# Redesigning a minibinder for a Streptomyces acyl-CoA thioesterase

Target, the acyl-CoA thioesterase: MTELPLVSRYAKLLPPDEPDGPFLYATDHVVTWGDTSKVGYLYYSRLIEWQGHLRELFALDFLDEYVRMLLQGHLMLTQSLSCEYLREIDLGDTISERLAVSWVNGPRMLGDFTYHRATPSGEELVARGQQMWVNATPQGHPAPWPPSVLDTCRQLNIDVAEALTA

Starting minibinder: SREEEAEKTIKELEERIKDPDLKEPERNYLGNALLLTLKANGKKERIDEAKELIKKAKEEAKKRQ

A model of the two together, with the target as the first chain:
């Protein structure tokens, strides 16, 4: 597909891992002393904070209408999240954090995060994460994502399931 | 600067989308990349123009069939 990284205000888009997959929304982190535990590797909760930050940057870059809805009282609930730590992440590592939104179905959206450490020979996968997001009315009732969100998802080549089978 | 880099990317995408020999799945991919790049850089006012560019490029490619 395209070979050019696409620059945004806050991060960048990377081409999909597979030709028919979603664009990847990505940022880099350099692990500093403030990120580490006393044993010298990344403090376990830092990946969760990075997930929260990157998903918010995604909304600020692509979902202006939705951001305004959130500021007016609509909700995006985090139904669940996970982190899988595959390799220790050390002080001084440069980590590429990549968000792929895997699918949207009704009020739910699944975000998959991967973490790659730069090495002299390229990169290696060091962690994974996942979050399930639920769009909700100000009263807290799950609701389908707005059309503008769905349109952006389709442009990102995200699997958008409509509520046609309901 | 980030703004200069974004404009370079936009111009390159616009030129690649116009390629009459470009296969349609790739033209669709580049068209979406252009629209996303405009959104991500605060250039909403250019989206309608970009959609028209994509439409015209598809029409010109169809005439070659």
């Amino acid at each position: 597909m395209t070979e050019l990284p696409l620059v945004s205000r806050y991060a960048k888009l990377l081409p999909p891992d597979e030709p028919d997959g979603p664009f990847l929304y990505a940022t880099d982190h350099v692990v500093t002393w403030g990120d580490t535990s006393k044993v010298g590797y990344l403090y376990y909760s830092r990946l969760i904070e990075w997930q929260g930050h990157l998903r918010e940057l995604f909304a600020l870059d692509f979902l202006d209408e939705y951001v305004r809805m959130l500021l007016q009282g609509h909700l995006m609930l985090t139904q669940s999240l996970s982190c899988e730590y595959l390799r220790e992440i050390d002080l001084g590592d440069t980590i590429s954090e990549r968000l792929a939104v895997s699918w949207v179905n009704g009020p739910r959206m699944l975000g998959d995060f991967t973490y790659h450490r730069a090495t002299p020979s390229g990169e290696e996968l060091v962690a994974r994460g996942q979050q399930m997001w639920v769009n909700a009315t100000p009263q807290g009732h799950p609701a389908p994502w707005p059309p503008s969100v769905l349109d952006t998802c389709r442009q990102l080549n995200i699997d958008v399931a409509e509520a046609l089978t309901a | 600067s980030r703004e200069e880099e974004a404009e370079k990317t936009i111009k390159e995408l616009e030129e690649r989308i116009k390629d009459p020999d470009l296969k349609e799945p790739e033209r669709n991919y580049l068209g979406n990349a252009l629209l996303l790049t405009l959104k991500a850089n605060g250039k909403k006012e250019r989206i309608d123009e970009a959609k028209e560019l994509i439409k015209k490029a598809k029409e010109e490619a169809k005439k070659r069939q």

All structures and binding outcomes here were computed, not measured in experiments.

## Mutant 1

The binder received glycine in place of Arg2 and histidine in place of Ala40. Arg2 had hydrogen-bonded to the backbone of the target's Ser8 and Ala11, while Ala40 had nestled against Ser8, Asp61 and Phe62 and bonded to Arg9.

The pair was expected to hurt, and no reliable binding mode emerged. Glycine cannot supply arginine's side-chain hydrogen bonds, and histidine may have crowded a tight site.

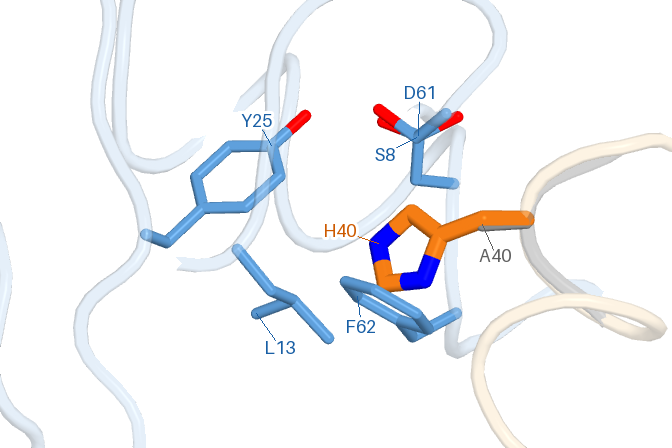
Histidine in place of Ala40, overlaid on the earlier pose near target Ser8, Asp61 and Phe62 (old side chain gray, new orange, target blue). Dashes in these pictures mark polar contacts in a single prediction; the description keeps to bonds found in a majority of the models.

## Mutant 2

Isoleucine went in place of Ala33, which touched the target's Phe23, and arginine in place of Leu36, which lay against Leu13, Phe23, Phe62, Gln155 and Leu156.

This mutant came out behind in the prediction, its placement uncertain. A charge among such greasy neighbors was plausibly costly, though isoleucine may have contributed.

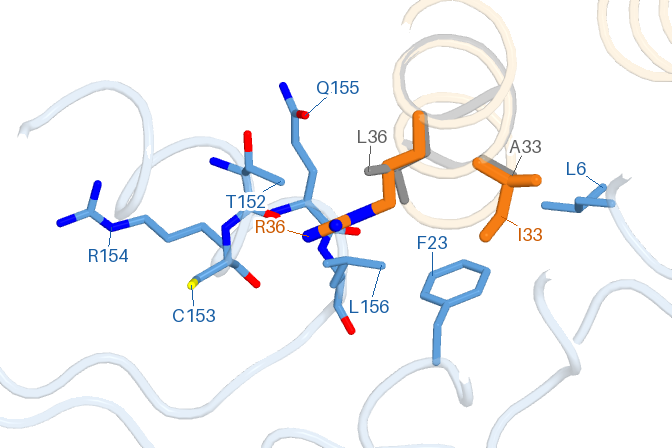
Arginine in place of Leu36 and isoleucine in place of Ala33, overlaid on the earlier pose near target Phe23, Gln155 and Leu156.

## Mutant 3

Next came tryptophan in place of Ala33, beside the target's Phe23, and serine in place of Gly42, a loop residue grazing Arg9.

The design underperformed in silico and could not be docked convincingly. Tryptophan may have been too bulky, or the loop may have needed glycine's flexibility.

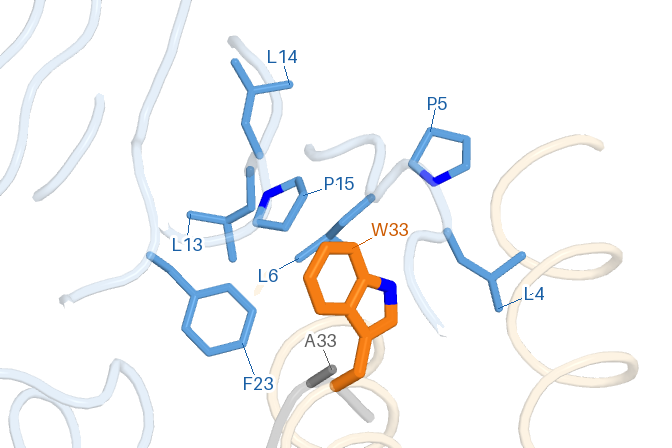
Tryptophan in place of Ala33, with target Leu6, Leu13 and Phe23.

## Mutant 4

The second helix took threonine in place of Glu24, valine in place of Ala33 and valine in place of Thr37. Glu24 had no lasting target contact, Ala33 met Phe23, and Thr37 brushed Leu6 and Val7.

Together they were expected to help, and this became the running best. Val33 reached the target's Leu6 as well as Phe23, Val37 remained a glancing contact, and Thr24 made no regular one. The binder's Asn32 gained a hydrogen bond to the Gln155 backbone, while Ala40 lost touch with Asp61. Better hydrophobic filling seems likely, but no substitution was tested alone.

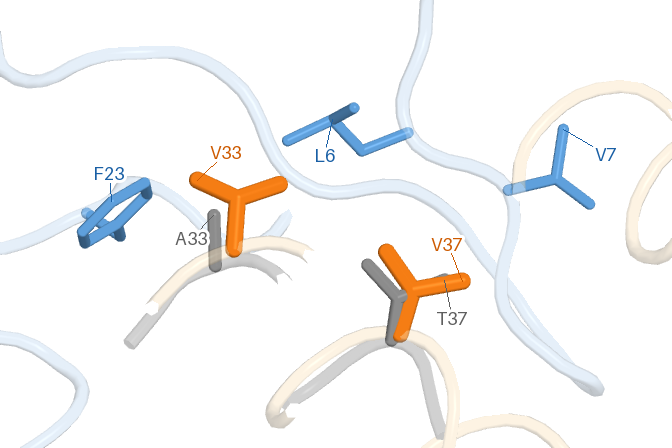
Valine in place of both Ala33 and Thr37, with target Leu6, Val7 and Phe23.

## Mutant 5

This mutant carried leucine in place of Asn32, isoleucine in place of Val33 and isoleucine in place of Lys51. Asn32 had bonded to the target's Gln155 backbone, Val33 had covered Leu6 and Phe23, and Lys51 lay outside the interface.

A much weaker binder was expected, with no dependable pose. Leucine's side chain cannot hydrogen-bond, and isoleucine, also present in mutant 2, may overfill position 33.

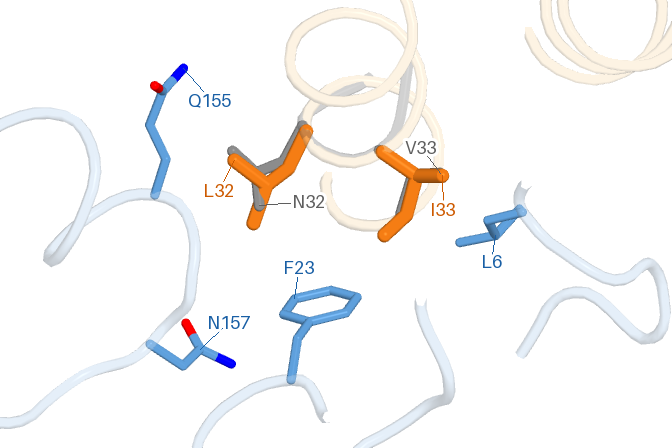
Isoleucine in place of Val33 and leucine in place of Asn32, overlaid on the earlier pose near target Leu6, Phe23 and Gln155.

## Mutant 6

Asparagine went in place of Asp19, a loop residue without regular target contact, and aspartate in place of Leu35, which skimmed the target's Gln155.

The prediction put this pair far behind and left the complex unresolved. Such marginal contacts do not explain the loss.

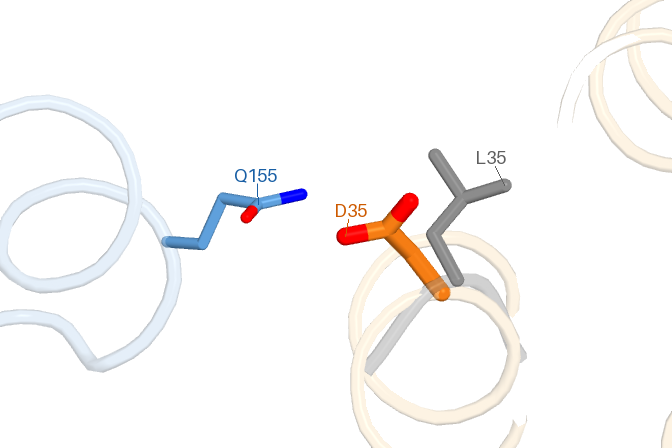
Aspartate in place of Leu35, overlaid on the earlier pose near target Gln155.

## Mutant 7

Here histidine stood in place of Leu36 and asparagine in place of Lys39. Leu36 had filled the target's hydrophobic patch, while Lys39 had leaned on Phe62 and hydrogen-bonded to Thr152 and Gln155.

These substitutions were expected to hurt badly, and docking became unreliable. Histidine probably matched the patch poorly, and asparagine may have been too short to replace lysine's bonds.

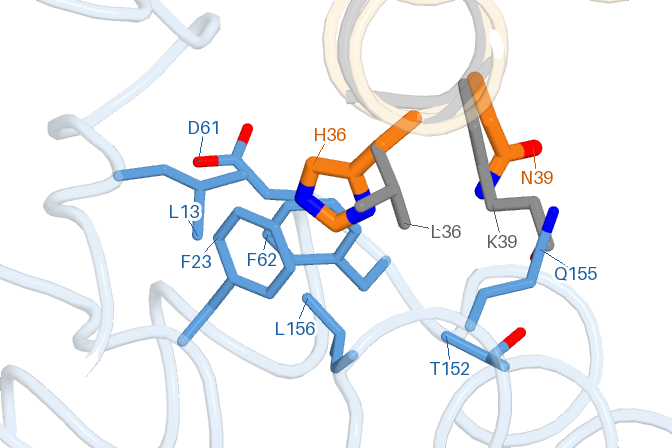
Histidine in place of Leu36 and asparagine in place of Lys39, overlaid on the earlier pose near target Phe62, Thr152 and Gln155.

## Mutant 8

The binder took lysine in place of Tyr29, isoleucine in place of Leu35 and methionine in place of Leu36. Tyr29 had rested on the target's Phe23, Leu35 had grazed Gln155, and Leu36 had occupied the hydrophobic patch.

It underperformed severely in silico, without a settled position. Methionine is hydrophobic too, so leucine's shape may matter, although losing Tyr29's ring could equally be responsible.

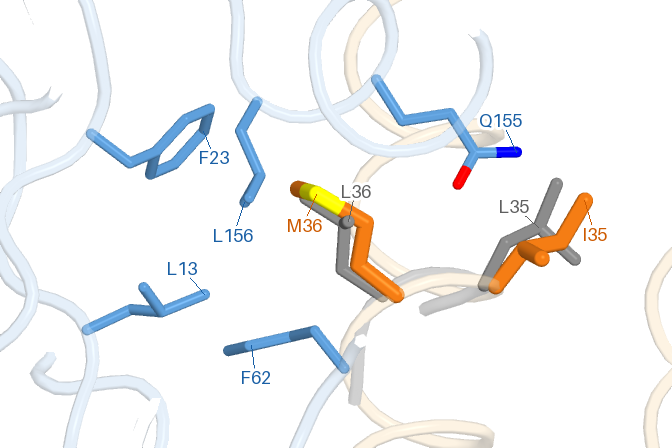
Methionine in place of Leu36 and isoleucine in place of Leu35, with target Phe23, Phe62 and Gln155.

## Mutant 9

Methionine went in place of Arg16, histidine in place of Tyr29 and leucine in place of Lys44. The originals had hydrogen-bonded to the target's Thr2, contacted Phe23 and formed a salt bridge with Asp64, respectively.

The mutant came out far behind in the prediction, with no credible arrangement. Removing charged partners for Thr2 and Asp64 probably contributed, as might the smaller ring.

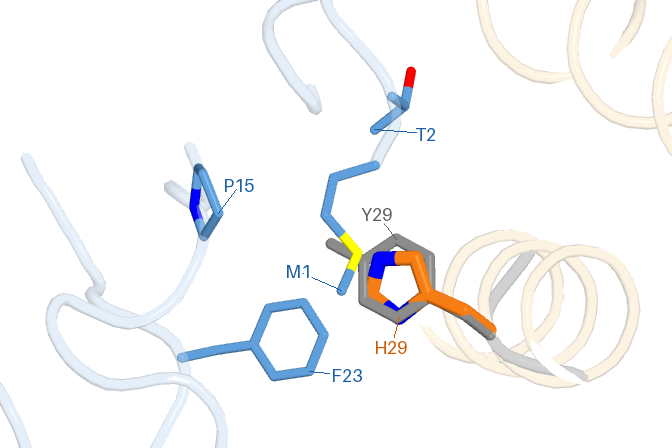
Histidine in place of Tyr29, overlaid on the earlier pose near target Met1, Thr2 and Phe23.

## Mutant 10

This design had phenylalanine in place of both Leu30 and Leu35, and histidine in place of Lys39. The leucines had only brushed the target's Thr2 and Gln155, respectively; Lys39 had bonded to Thr152 and Gln155.

It was expected to be a far weaker binder, and its orientation was unclear. Like asparagine earlier, histidine lacks lysine's reach, though the added phenyl rings may also have interfered.

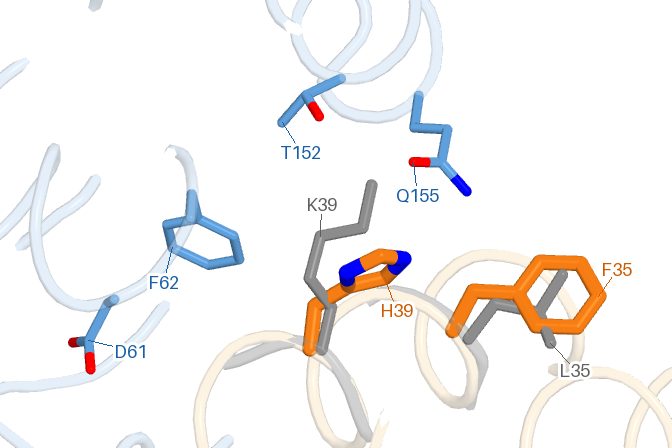
Histidine in place of Lys39 and phenylalanine in place of Leu35, overlaid on the earlier pose near target Phe62, Thr152 and Gln155.

## Mutant 11

Tyrosine came in place of Arg2, then bonded to the backbone of the target's Ser8 and Arg9, and valine in place of Leu35, at the edge of Gln155.

Marked underperformance in silico followed, without a trustworthy complex. As with mutant 1, losing arginine's hydrogen-bond donors is a plausible cause.

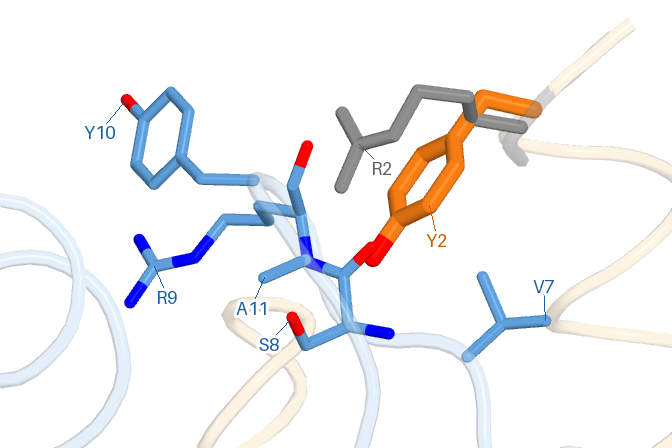
Tyrosine in place of Arg2, overlaid on the earlier pose near target Ser8, Arg9 and Ala11.

## Mutant 12

The substitutions were lysine in place of Arg16, arginine in place of Leu36 and arginine in place of Lys62. Arg16 had held the target's Thr2, Leu36 had sat in the hydrophobic patch, and the binder's Lys62 had no stable contact.

The set was expected to hurt greatly and gave no convincing pose. The other swaps preserved charge, making Arg36 the likeliest cause.

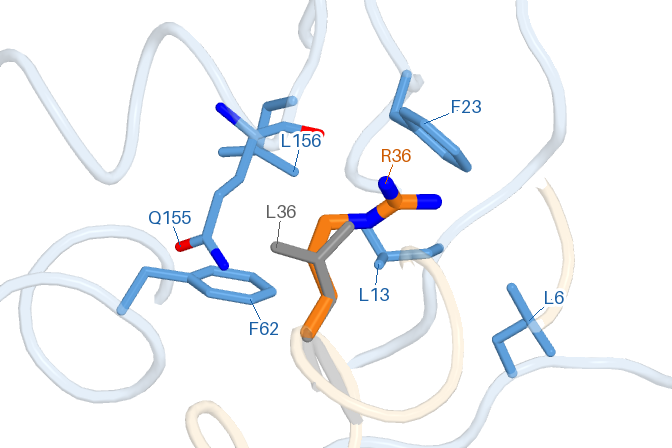
Arginine in place of Leu36, overlaid on the earlier pose near target Leu13, Phe23, Phe62 and Leu156.

## Mutant 13

Phenylalanine went in place of Tyr29, which touched the target's Phe23, and valine in place of Asn32, which bonded to the Gln155 backbone.

This pair fell far behind in the prediction, its docking in doubt. Since the aromatic ring survived, suspicion falls on losing asparagine's amide, as in mutant 5, though tyrosine's hydroxyl may matter.

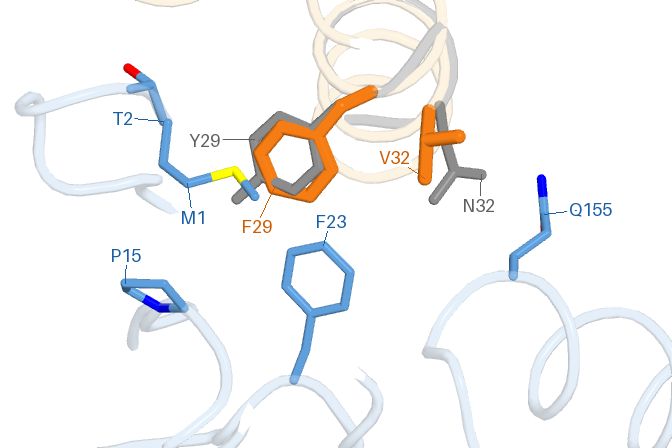
Phenylalanine in place of Tyr29 and valine in place of Asn32, overlaid on the earlier pose near target Phe23 and Gln155.

## Mutant 14

Aspartate again went in place of Leu35, which skimmed the target's Gln155, now with threonine in place of Ile54, a third-helix residue off the interface.

The mutant outperformed the running best by a wide margin in silico and replaced it. Asp35 still only grazed Gln155, and Thr54 stayed clear of the target. On the first helix, however, Glu5 gained contact with the target's Pro5, and Leu13 with its Leu4. The helices may have shifted, but local contacts do not explain the gain. Asp35 also appeared in mutant 6, so it cannot take the credit alone.

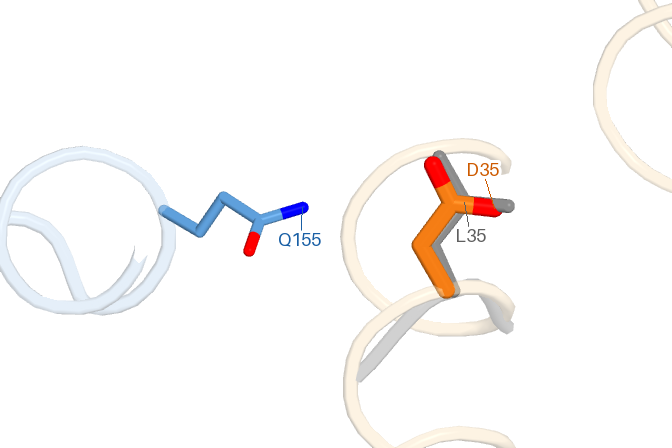
Aspartate in place of Leu35, with target Gln155.

## Mutant 15

Starting residues returned: alanine in place of Val33, leucine in place of Asp35 and threonine in place of Val37. Both valines now touched the target's Leu6, Val33 also met Phe23, and Asp35 brushed Gln155.

The reversal was expected to give a much weaker binder, with no secure placement. Poorer coverage of Leu6 is a reasonable inference. Thr24 and Thr54, both retained, did not suffice.

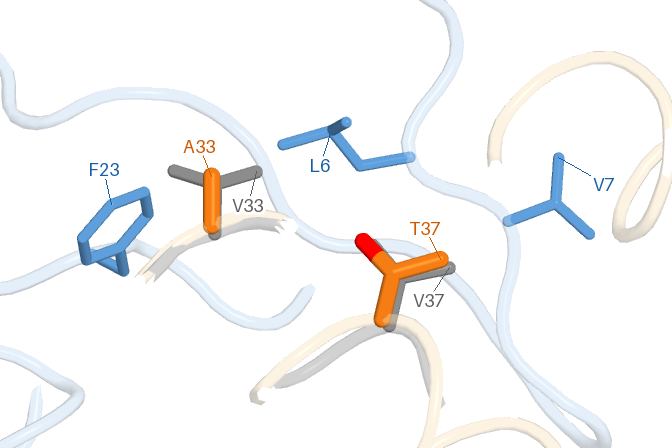
Alanine in place of Val33 and threonine in place of Val37, overlaid on the earlier pose near target Leu6, Val7 and Phe23.

## Mutant 16

Lysine went in place of Leu36, in the target's hydrophobic patch, and arginine in place of Lys44, the salt-bridge partner of Asp64.

The mutant underperformed heavily in silico, leaving its pose undetermined. Arginine could in principle keep the salt bridge, so a charge at position 36 was the likelier problem.

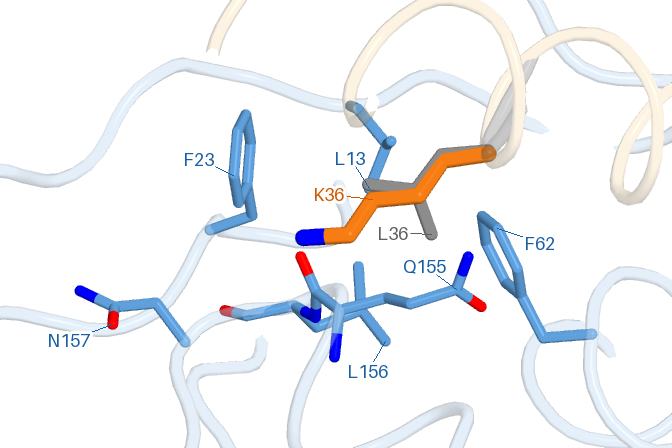
Lysine in place of Leu36, overlaid on the earlier pose near target Leu13, Phe23, Phe62 and Leu156.

## What the predictions favor

Mutant 14 was the overall best, carrying Thr24, Val33, Asp35, Val37 and Thr54. Its interface was confidently modelled, and it was expected to bind far more strongly than the starting design.

Final minibinder: SREEEAEKTIKELEERIKDPDLKTPERNYLGNVLDLVLKANGKKERIDEAKELTKKAKEEAKKRQ

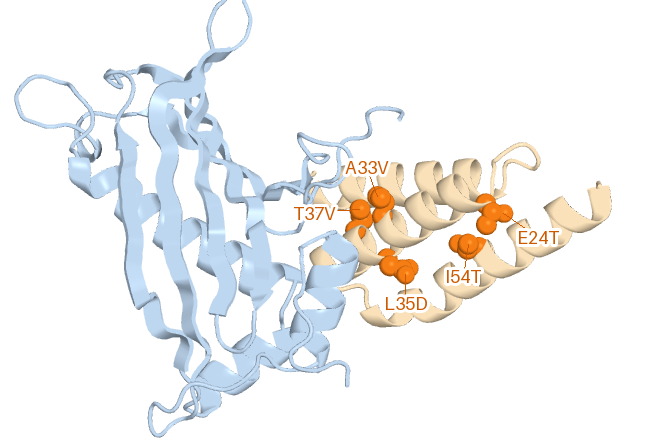
The final complex, with the target pale blue, the binder pale orange and side chains differing from the start as orange spheres.

The predictions favored a closely fitted hydrophobic center: binder Leu36 against the target's Leu13, Phe23, Phe62 and Leu156, valines at 33 and 37 over Leu6, Tyr29 on Phe23, and a small Ala40 beside Ser8. The first helix added contacts along the target's Leu4 to Val7.

Around this center, they favored polar side chains with suitable reach: binder Arg2 for the backbone around Ser8, Arg16 for Thr2, Asn32 for Gln155, Lys39 for Thr152 and Gln155, and Lys44 for Asp64. Asp35 with Thr54 was favored as a pair, for unclear reasons.

Because substitutions always came in groups, these preferences remain inferences. They argue against replacing Leu36, especially with a charged residue, going larger than valine at 33, adding bulk at 40, or stripping away the surrounding hydrogen bonds.